The target was a HEPN domain-containing protein from Chloroflexota, possibly one domain of a longer chain. HEPN domains are small helical folds, many of them found in RNA-cutting enzymes.

Target sequence: MHLSSDTQGALGLFAEAAQDMATASVELSLGRHFACVDFCNQAAEKAAQAVSLLRFGRRTTYDHDLRALGSQVGAPNDILPEMERLTPFHPEAFYADTPPEEADEVINAEQAGSYVQSARKILRWARSIVLSV

The binder was a minibinder of 69 residues, built from three helices joined by loops.

Starting binder sequence: PTLRDVIRGLHGDTAEEQKKILQYIMDFLLGPPGDESAPESYTPEEEQALADGAQILADRLRAERAARQ

A model of the two together, with the target as the first chain:
């Protein structure tokens, strides 16, 4: 059975999102809180881009604003706040204002766990689209 | 059998098998559809096995897409 290139690309991106989510959990267990939320940010982006490939045949250009990306790919109103929460945790934005040696003290374990839950909600929404094909 | 052993045993030779492996991994990470109270914690060994399995699958899907192009 042959999948379209867009479907195959979406599955590949969603598999990468799964890798990021599992890695986020590992990083959290090691006390690496920023790495955890960085992977949550990446997972959310890849999940949304997988949906973009399925719906529009292309990835969606965005400027690290995950809420805007989610809106453009049709994420529902209960998902958009979760994407907004994760937006700051891209390395280019975060390390501009935070020395690397202080990053894990800026985000504590409880906060990191909360961001994992945000990413899980986003991926559950994306799963209902990407894995239904 | 461990999560890693199950993933290795599936192999994922077809697109449908690869999708089933991804569904399996996502069920662990997110909870099955309709029962989405994902565990709040796995052991470190379980977390690593999920990450390893997802990496293997992602690498295979990426390589297969690249070979088609």

Every structure and every verdict below was computed, not measured at the bench, so whether any of these designs really binds is unknown.

The site lay across target helices. One stretch, from Gln8 to Ala22, offered a mostly greasy strip including Leu11, Phe14, Ala15 and Ala18. Another carried Leu123 and Leu131 among three arginines, Arg120, Arg124 and Arg127. In the starting model, binder helix 2 lay along both: Leu22, Met26, Leu29 and Leu30 covered the greasy surface, while Asp27 formed a salt bridge with target Arg127. Binder helix 3 added flanking contacts, and the starting design served as the first baseline.

The first variant carried one mutation, glutamine 69 to tryptophan, in the tail at the binder's C-terminus. It was expected to be a stronger binder than the baseline, and it became the new baseline. Gln69 had only grazed target Ser5, and Trp69 held no steady contact. Elsewhere, Met26 lost its packing on target Leu123 and Leu29 lost a backbone hydrogen bond to target Arg120, so the contacts did not explain the gain.

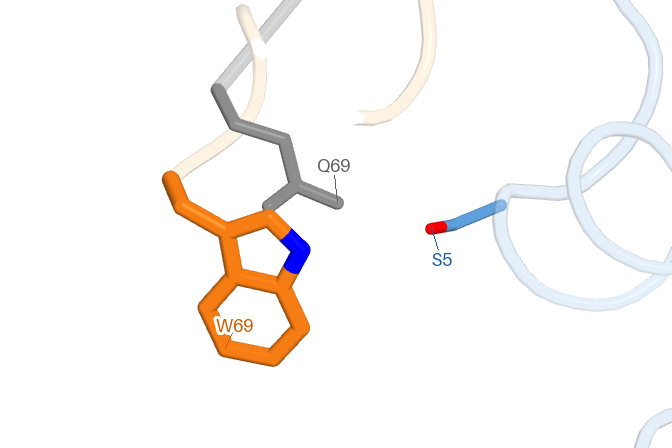
Close-up of glutamine 69 to tryptophan, with the old side chain in gray, the new one in orange and target Ser5 in blue. Here and below, any dashes link polar atoms that lie close in one sampled model; the description keeps to bonds found in a majority of the models.

Next came a double variant: glycine 12 to leucine in helix 1 and arginine 62 to alanine in helix 3. It was expected to be a weaker binder, and the baseline stayed. Position 12 touched nothing steadily before or after. Arg62 had formed a salt bridge with target Glu16, which the short, uncharged alanine could not keep. That loss may have contributed, but the two mutations were not separated, and Met26 regained its packing on target Leu123.

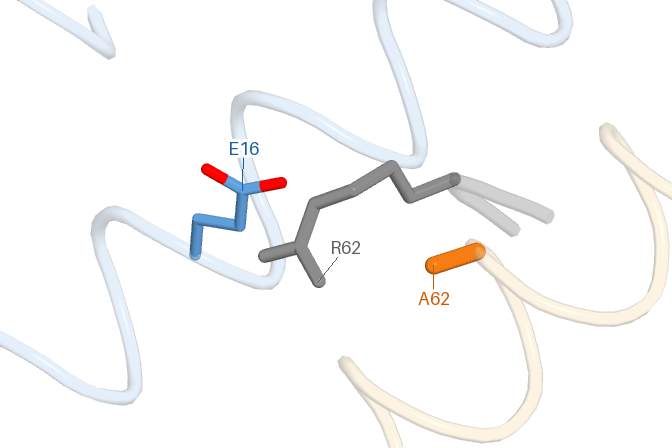
Close-up of arginine 62 to alanine, with target Glu16.

Another variant changed proline 32 to aspartate, in the loop after helix 2. The mutation was expected to reduce affinity, so the baseline was kept. Both side chains only brushed target Arg127. An acid near an arginine might look favorable on charge alone, yet the prediction went the other way. Ala51 lost its contact with target Ala22 while Met26 regained target Leu123, and these small changes did not settle the cause.

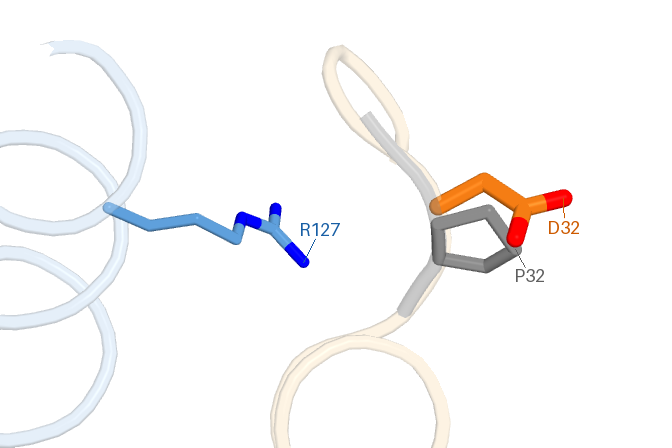
Close-up of proline 32 to aspartate, with target Arg127.

Two mutations were then combined: proline 39 to arginine, in the same loop, and alanine 51 to tyrosine, in helix 3. The predicted effect was negative, and the baseline did not change. Pro39 had rested against target Arg120; Arg39 put a second positive charge near it, and repulsion there is a likely part of the cost. Tyr51 kept target Ala22 and added Gln19 and Thr23, but Ala15 let go of target Leu3 and Glu47 of target Ser25. The pair left the two contributions unresolved.

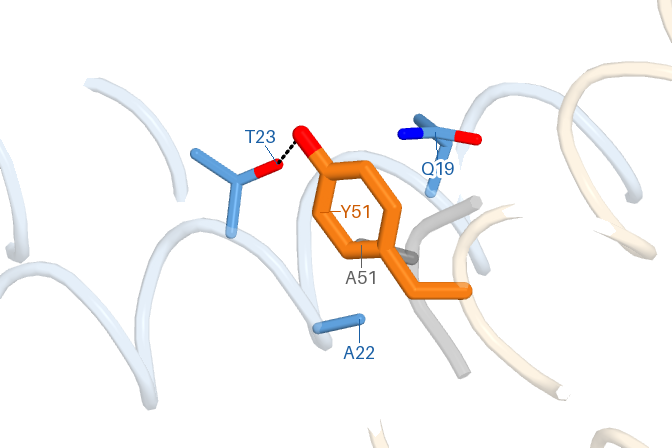
Close-up of alanine 51 to tyrosine, with target Gln19, Ala22 and Thr23.

The following variant paired tyrosine 42 to leucine, in the loop before helix 3, with isoleucine 56 to alanine, in helix 3. Together they were expected to enhance affinity, and both were carried into a new baseline. Neither position had a steady target contact, before or after. The one recorded gain was Lys19 packing on target Val133, too little to explain the result or to divide the credit.

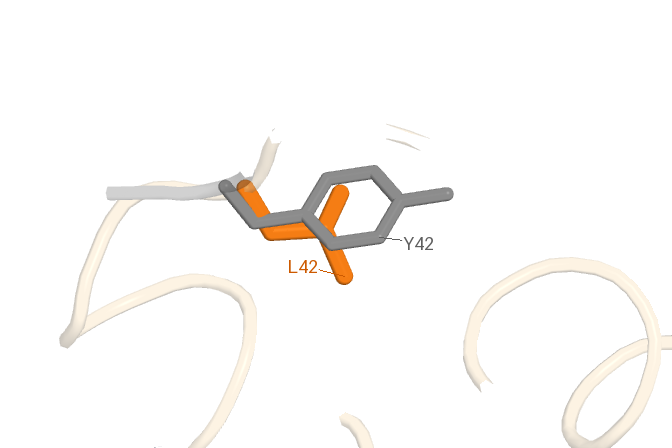
Close-up of tyrosine 42 to leucine; no target residue is close enough to be drawn.

At the end of helix 2, leucine 29 was changed to proline and leucine 30 to phenylalanine. This variant was expected to be a weaker binder, and the baseline held. Leu29 had packed on target Ala18 and Ala22, with a backbone hydrogen bond to Arg120; Pro29 merely grazed Arg120. Phe30 kept its backbone hydrogen bond to target Arg124 but exchanged packing on Leu123, Arg124 and Arg127 for Met21, retaining Arg120. The whole pose moved, and Ile7 gained contacts with target Ala15 and Gln19. The lost greasy packing at 29 probably mattered, though the pair could not prove it.

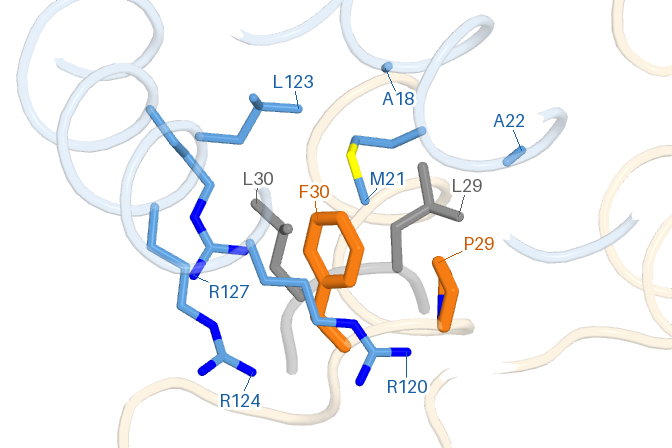
Close-up of leucine 29 to proline and leucine 30 to phenylalanine, with target Ala18, Met21, Ala22, Arg120, Leu123, Arg124 and Arg127.

Another pair joined leucine 22 to lysine, in the middle of helix 2, with proline 44 to leucine, at the start of helix 3. It was expected to be a far weaker binder, and the baseline remained. Leu22 had packed on target Phe14, Ala15 and Leu131, whereas Pro44 had only brushed Val26 and Ser29. The model did not settle on a dependable arrangement for the variant, so its new contacts could not be read. A charged lysine facing that greasy patch is a plausible cause, with the share of Leu44 unknown.

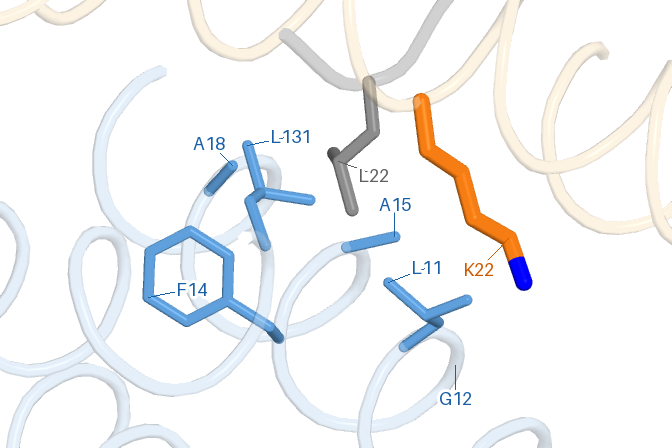
Close-up of leucine 22 to lysine, with target Leu11, Gly12, Phe14, Ala15, Ala18 and Leu131.

Leucine 30 to valine, in helix 2, was then tried with arginine 62 to glutamate, in helix 3. Predicted affinity was about level with the baseline, which was retained. Val30 still packed on target Arg120 and Arg124 and kept the backbone hydrogen bond to Arg124, but gave up Leu123 and Arg127. Glu62 lost the salt bridge with target Glu16. Leu29 gained packing on target Met21, which may have offset some of the loss.

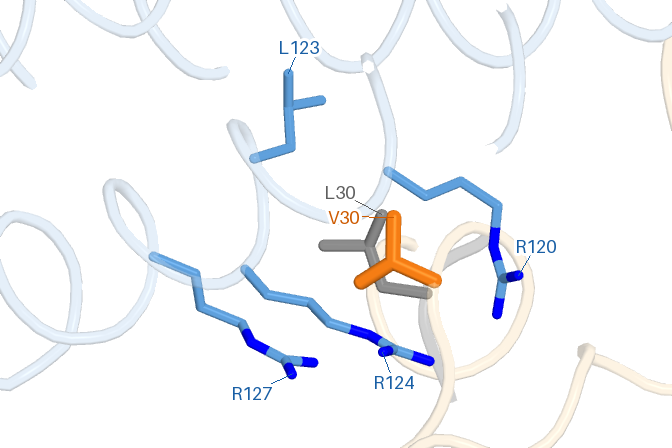
Close-up of leucine 30 to valine, with target Arg120, Leu123, Arg124 and Arg127.

A single mutation, glutamate 40 to aspartate, followed in the loop before helix 3. It was expected to make little difference, and the baseline was left alone. Neither acid touched the target steadily in these models, which fits the flat result. The side chain of Glu47 lost a hydrogen bond to the backbone of target Val26, with no clear predicted penalty.

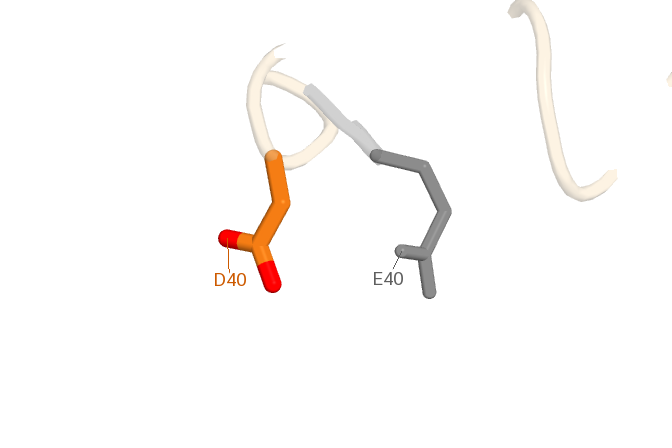
Close-up of glutamate 40 to aspartate; no target residue is close enough to be drawn.

The next pair was aspartate 27 to asparagine, in helix 2, and tryptophan 69 to tyrosine, in the tail. The predicted effect was positive, and both mutations entered the baseline. Asn27 replaced the salt bridge to target Arg127 with a hydrogen bond, so a polar link survived without the charge. Position 69 still touched nothing steadily. The pose shifted: Arg4 packed on target Gln19 and made a backbone hydrogen bond to it, and Ile7 packed on Ala15. Leu22 lost Phe14, and Glu47 lost Ser25. The new helix 1 contacts may have helped, but neither mutation could be credited alone.

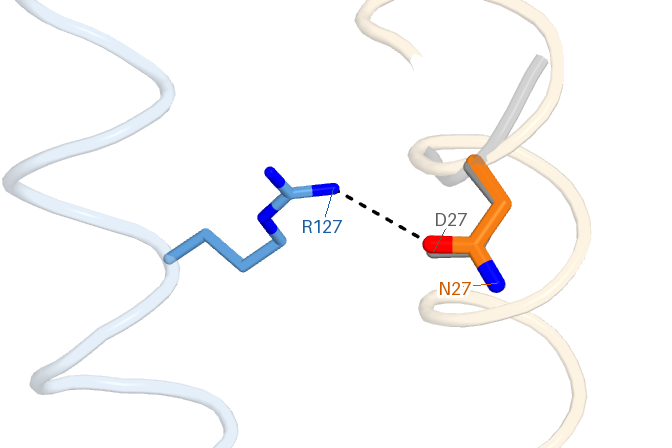
Close-up of aspartate 27 to asparagine, with target Arg127.

In helix 2, glutamate 16 to tyrosine was combined with methionine 26 to leucine. The variant was expected to bind more weakly, so the baseline stood. Position 16 had no steady contact in either model. Leu26 kept target Phe14 and Ala18 but moved from Leu123 to Arg127. The pose shifted again, and the helix 1 contacts from Arg4 and Ile7 disappeared; losing them may have outweighed the return of Leu22 to target Phe14.

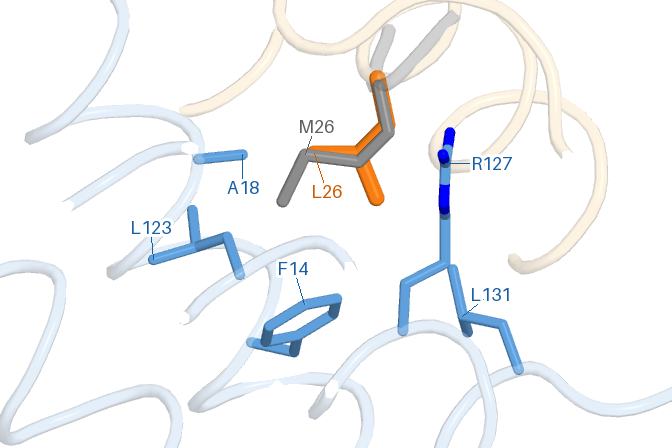
Close-up of methionine 26 to leucine, with target Phe14, Ala18, Leu123, Arg127 and Leu131.

Two residues were then trimmed to alanine: leucine 3 in helix 1 and proline 33 in the loop after helix 2. The mutations were expected to reduce affinity by a large margin, and the baseline was kept. Leu3 had packed on target Gln19, and Ala3 reached nothing steadily. Pro33 had packed on target Arg127, which Ala33 only grazed. Arg4 and Ile7 also lost their contacts as the pose moved. Less side-chain surface at both places is a reasonable explanation, but not a separable one.

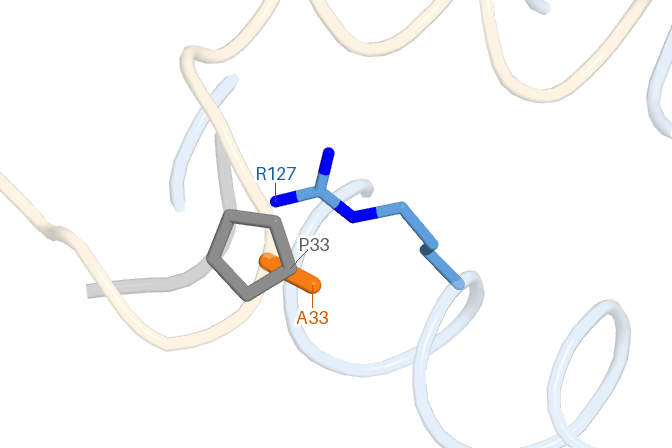
Close-up of proline 33 to alanine, with target Arg127.

Leucine 29 to phenylalanine was tested alone in helix 2. It was expected to be a much weaker binder, and the baseline did not move. Phe29 kept target Ala22 and the backbone hydrogen bond to Arg120, but swapped Ala18 for Met21. Glu40, which in this baseline reached target Ser25 and Gln117, lost those contacts. The larger aromatic ring probably fitted poorly where leucine had packed against small alanines.

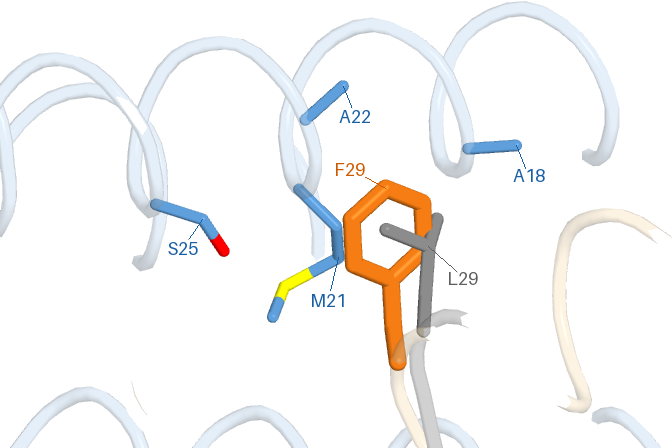
Close-up of leucine 29 to phenylalanine, with target Ala18, Met21, Ala22 and Ser25.

A milder pair combined isoleucine 21 to valine, in helix 2, with serine 41 to alanine, in the loop before helix 3. Predicted affinity stayed about the same, and the baseline was unchanged. Position 21 had no steady contact either way. Ala41 packed on target Leu28 and Ser29 just as Ser41 had, which suggests that the serine hydroxyl added little there.

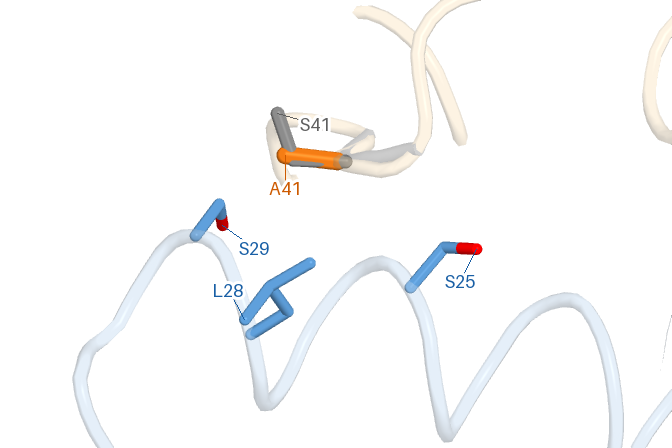
Close-up of serine 41 to alanine, with target Ser25, Leu28 and Ser29.

Glutamine 18 to leucine, in helix 2, was joined with glutamate 40 to aspartate, in the loop. The predicted effect was strongly negative, leaving the baseline in place. Gln18 had a hydrogen bond to target Gln8 that Leu18 could not make. Glu40 had packed on target Gly113 and Gln117, with hydrogen bonds to Ser25 and Gln117; Asp40 held none of these. The same aspartate had been neutral when Glu40 was not engaged. The lost polar contacts probably contributed, though the pose also shifted and helix 1 let go.

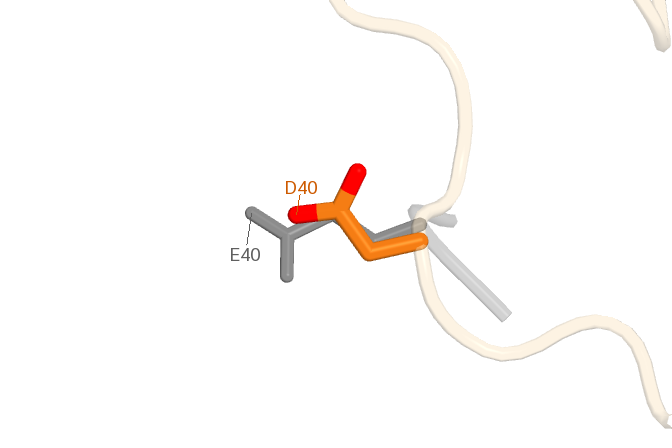
Close-up of glutamate 40 to aspartate, with the old binder laid onto the new pose; no target residue is close enough to be drawn.

Another double variant carried alanine 15 to isoleucine, in helix 2, and glycine 31 to glutamine, in the loop that follows it. It was expected to be a far weaker binder, and the baseline was retained. Ile15 packed on target Gln8 and Leu11, which Ala15 had only skimmed. The backbone hydrogen bond at 31 switched from target Arg127 to Arg124. The pose shifted and the Arg4 and Ile7 contacts vanished, so added bulk may have disturbed the fit despite more local packing.

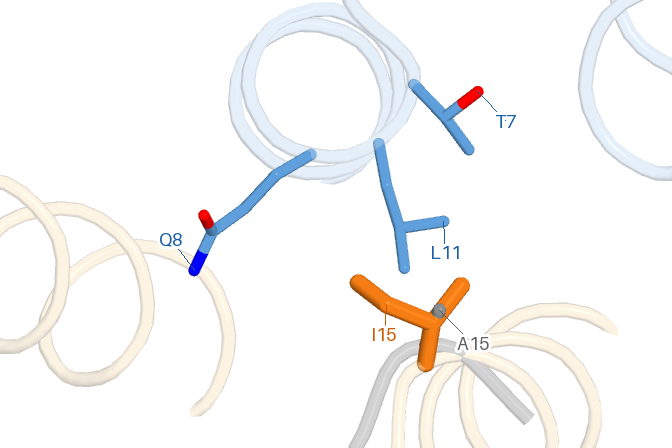
Close-up of alanine 15 to isoleucine, with target Thr7, Gln8 and Leu11.

The best design overall was therefore the baseline set by asparagine 27 and tyrosine 69, which also carried leucine 42 and alanine 56. It was expected to be a far stronger binder than the starting design.

Final binder sequence: PTLRDVIRGLHGDTAEEQKKILQYIMNFLLGPPGDESAPESLTPEEEQALADGAQALADRLRAERAARY

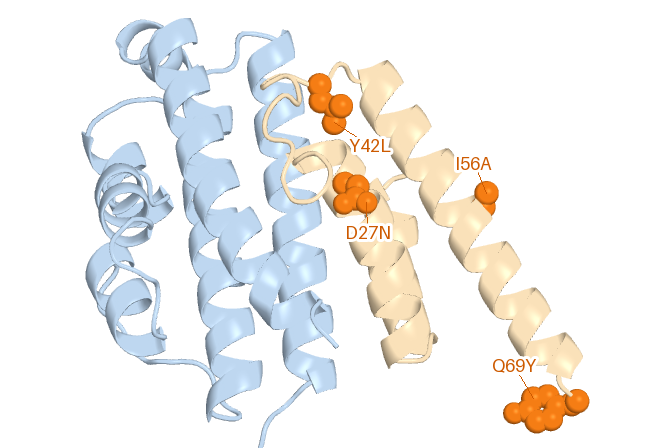
The whole final complex, with the target in pale blue, the binder in pale orange and the side chains that differ from the start as orange spheres.

For this target, the predictions favored a greasy ridge on binder helix 2. Leu22, Met26, Leu29 and Leu30 covered target Phe14, Ala15, Ala18, Ala22, Leu123 and Leu131. The clearest lesson was at 29, where phenylalanine alone carried a large predicted penalty; proline also fared poorly, though in a pair. Position 30 seemed to tolerate valine, while lysine at 22 was a doubtful choice.

Near target Arg120, Arg124 and Arg127, the final model used backbone hydrogen bonds from 29, 30 and 31 and a neutral polar side chain, Asn27. Proline was favored over aspartate at 32, and arginine at 39 looked risky. At the edges, Gln18 and Glu40 supplied polar contacts, with Glu40 appearing to matter only once it was engaged. Leu42 packed on target Ala22, Ser25 and Val26 in the final model, and Leu3, Arg4 and Ile7 held Gln19 from helix 1.

The predictions therefore favored medium-sized greasy side chains on the ridge, polar ones at its rim, and caution with bulk at 15, trimming at 3 and 33, or extra positive charge beside the arginines. Most of these cautions rest on paired mutations and would need single changes to confirm them.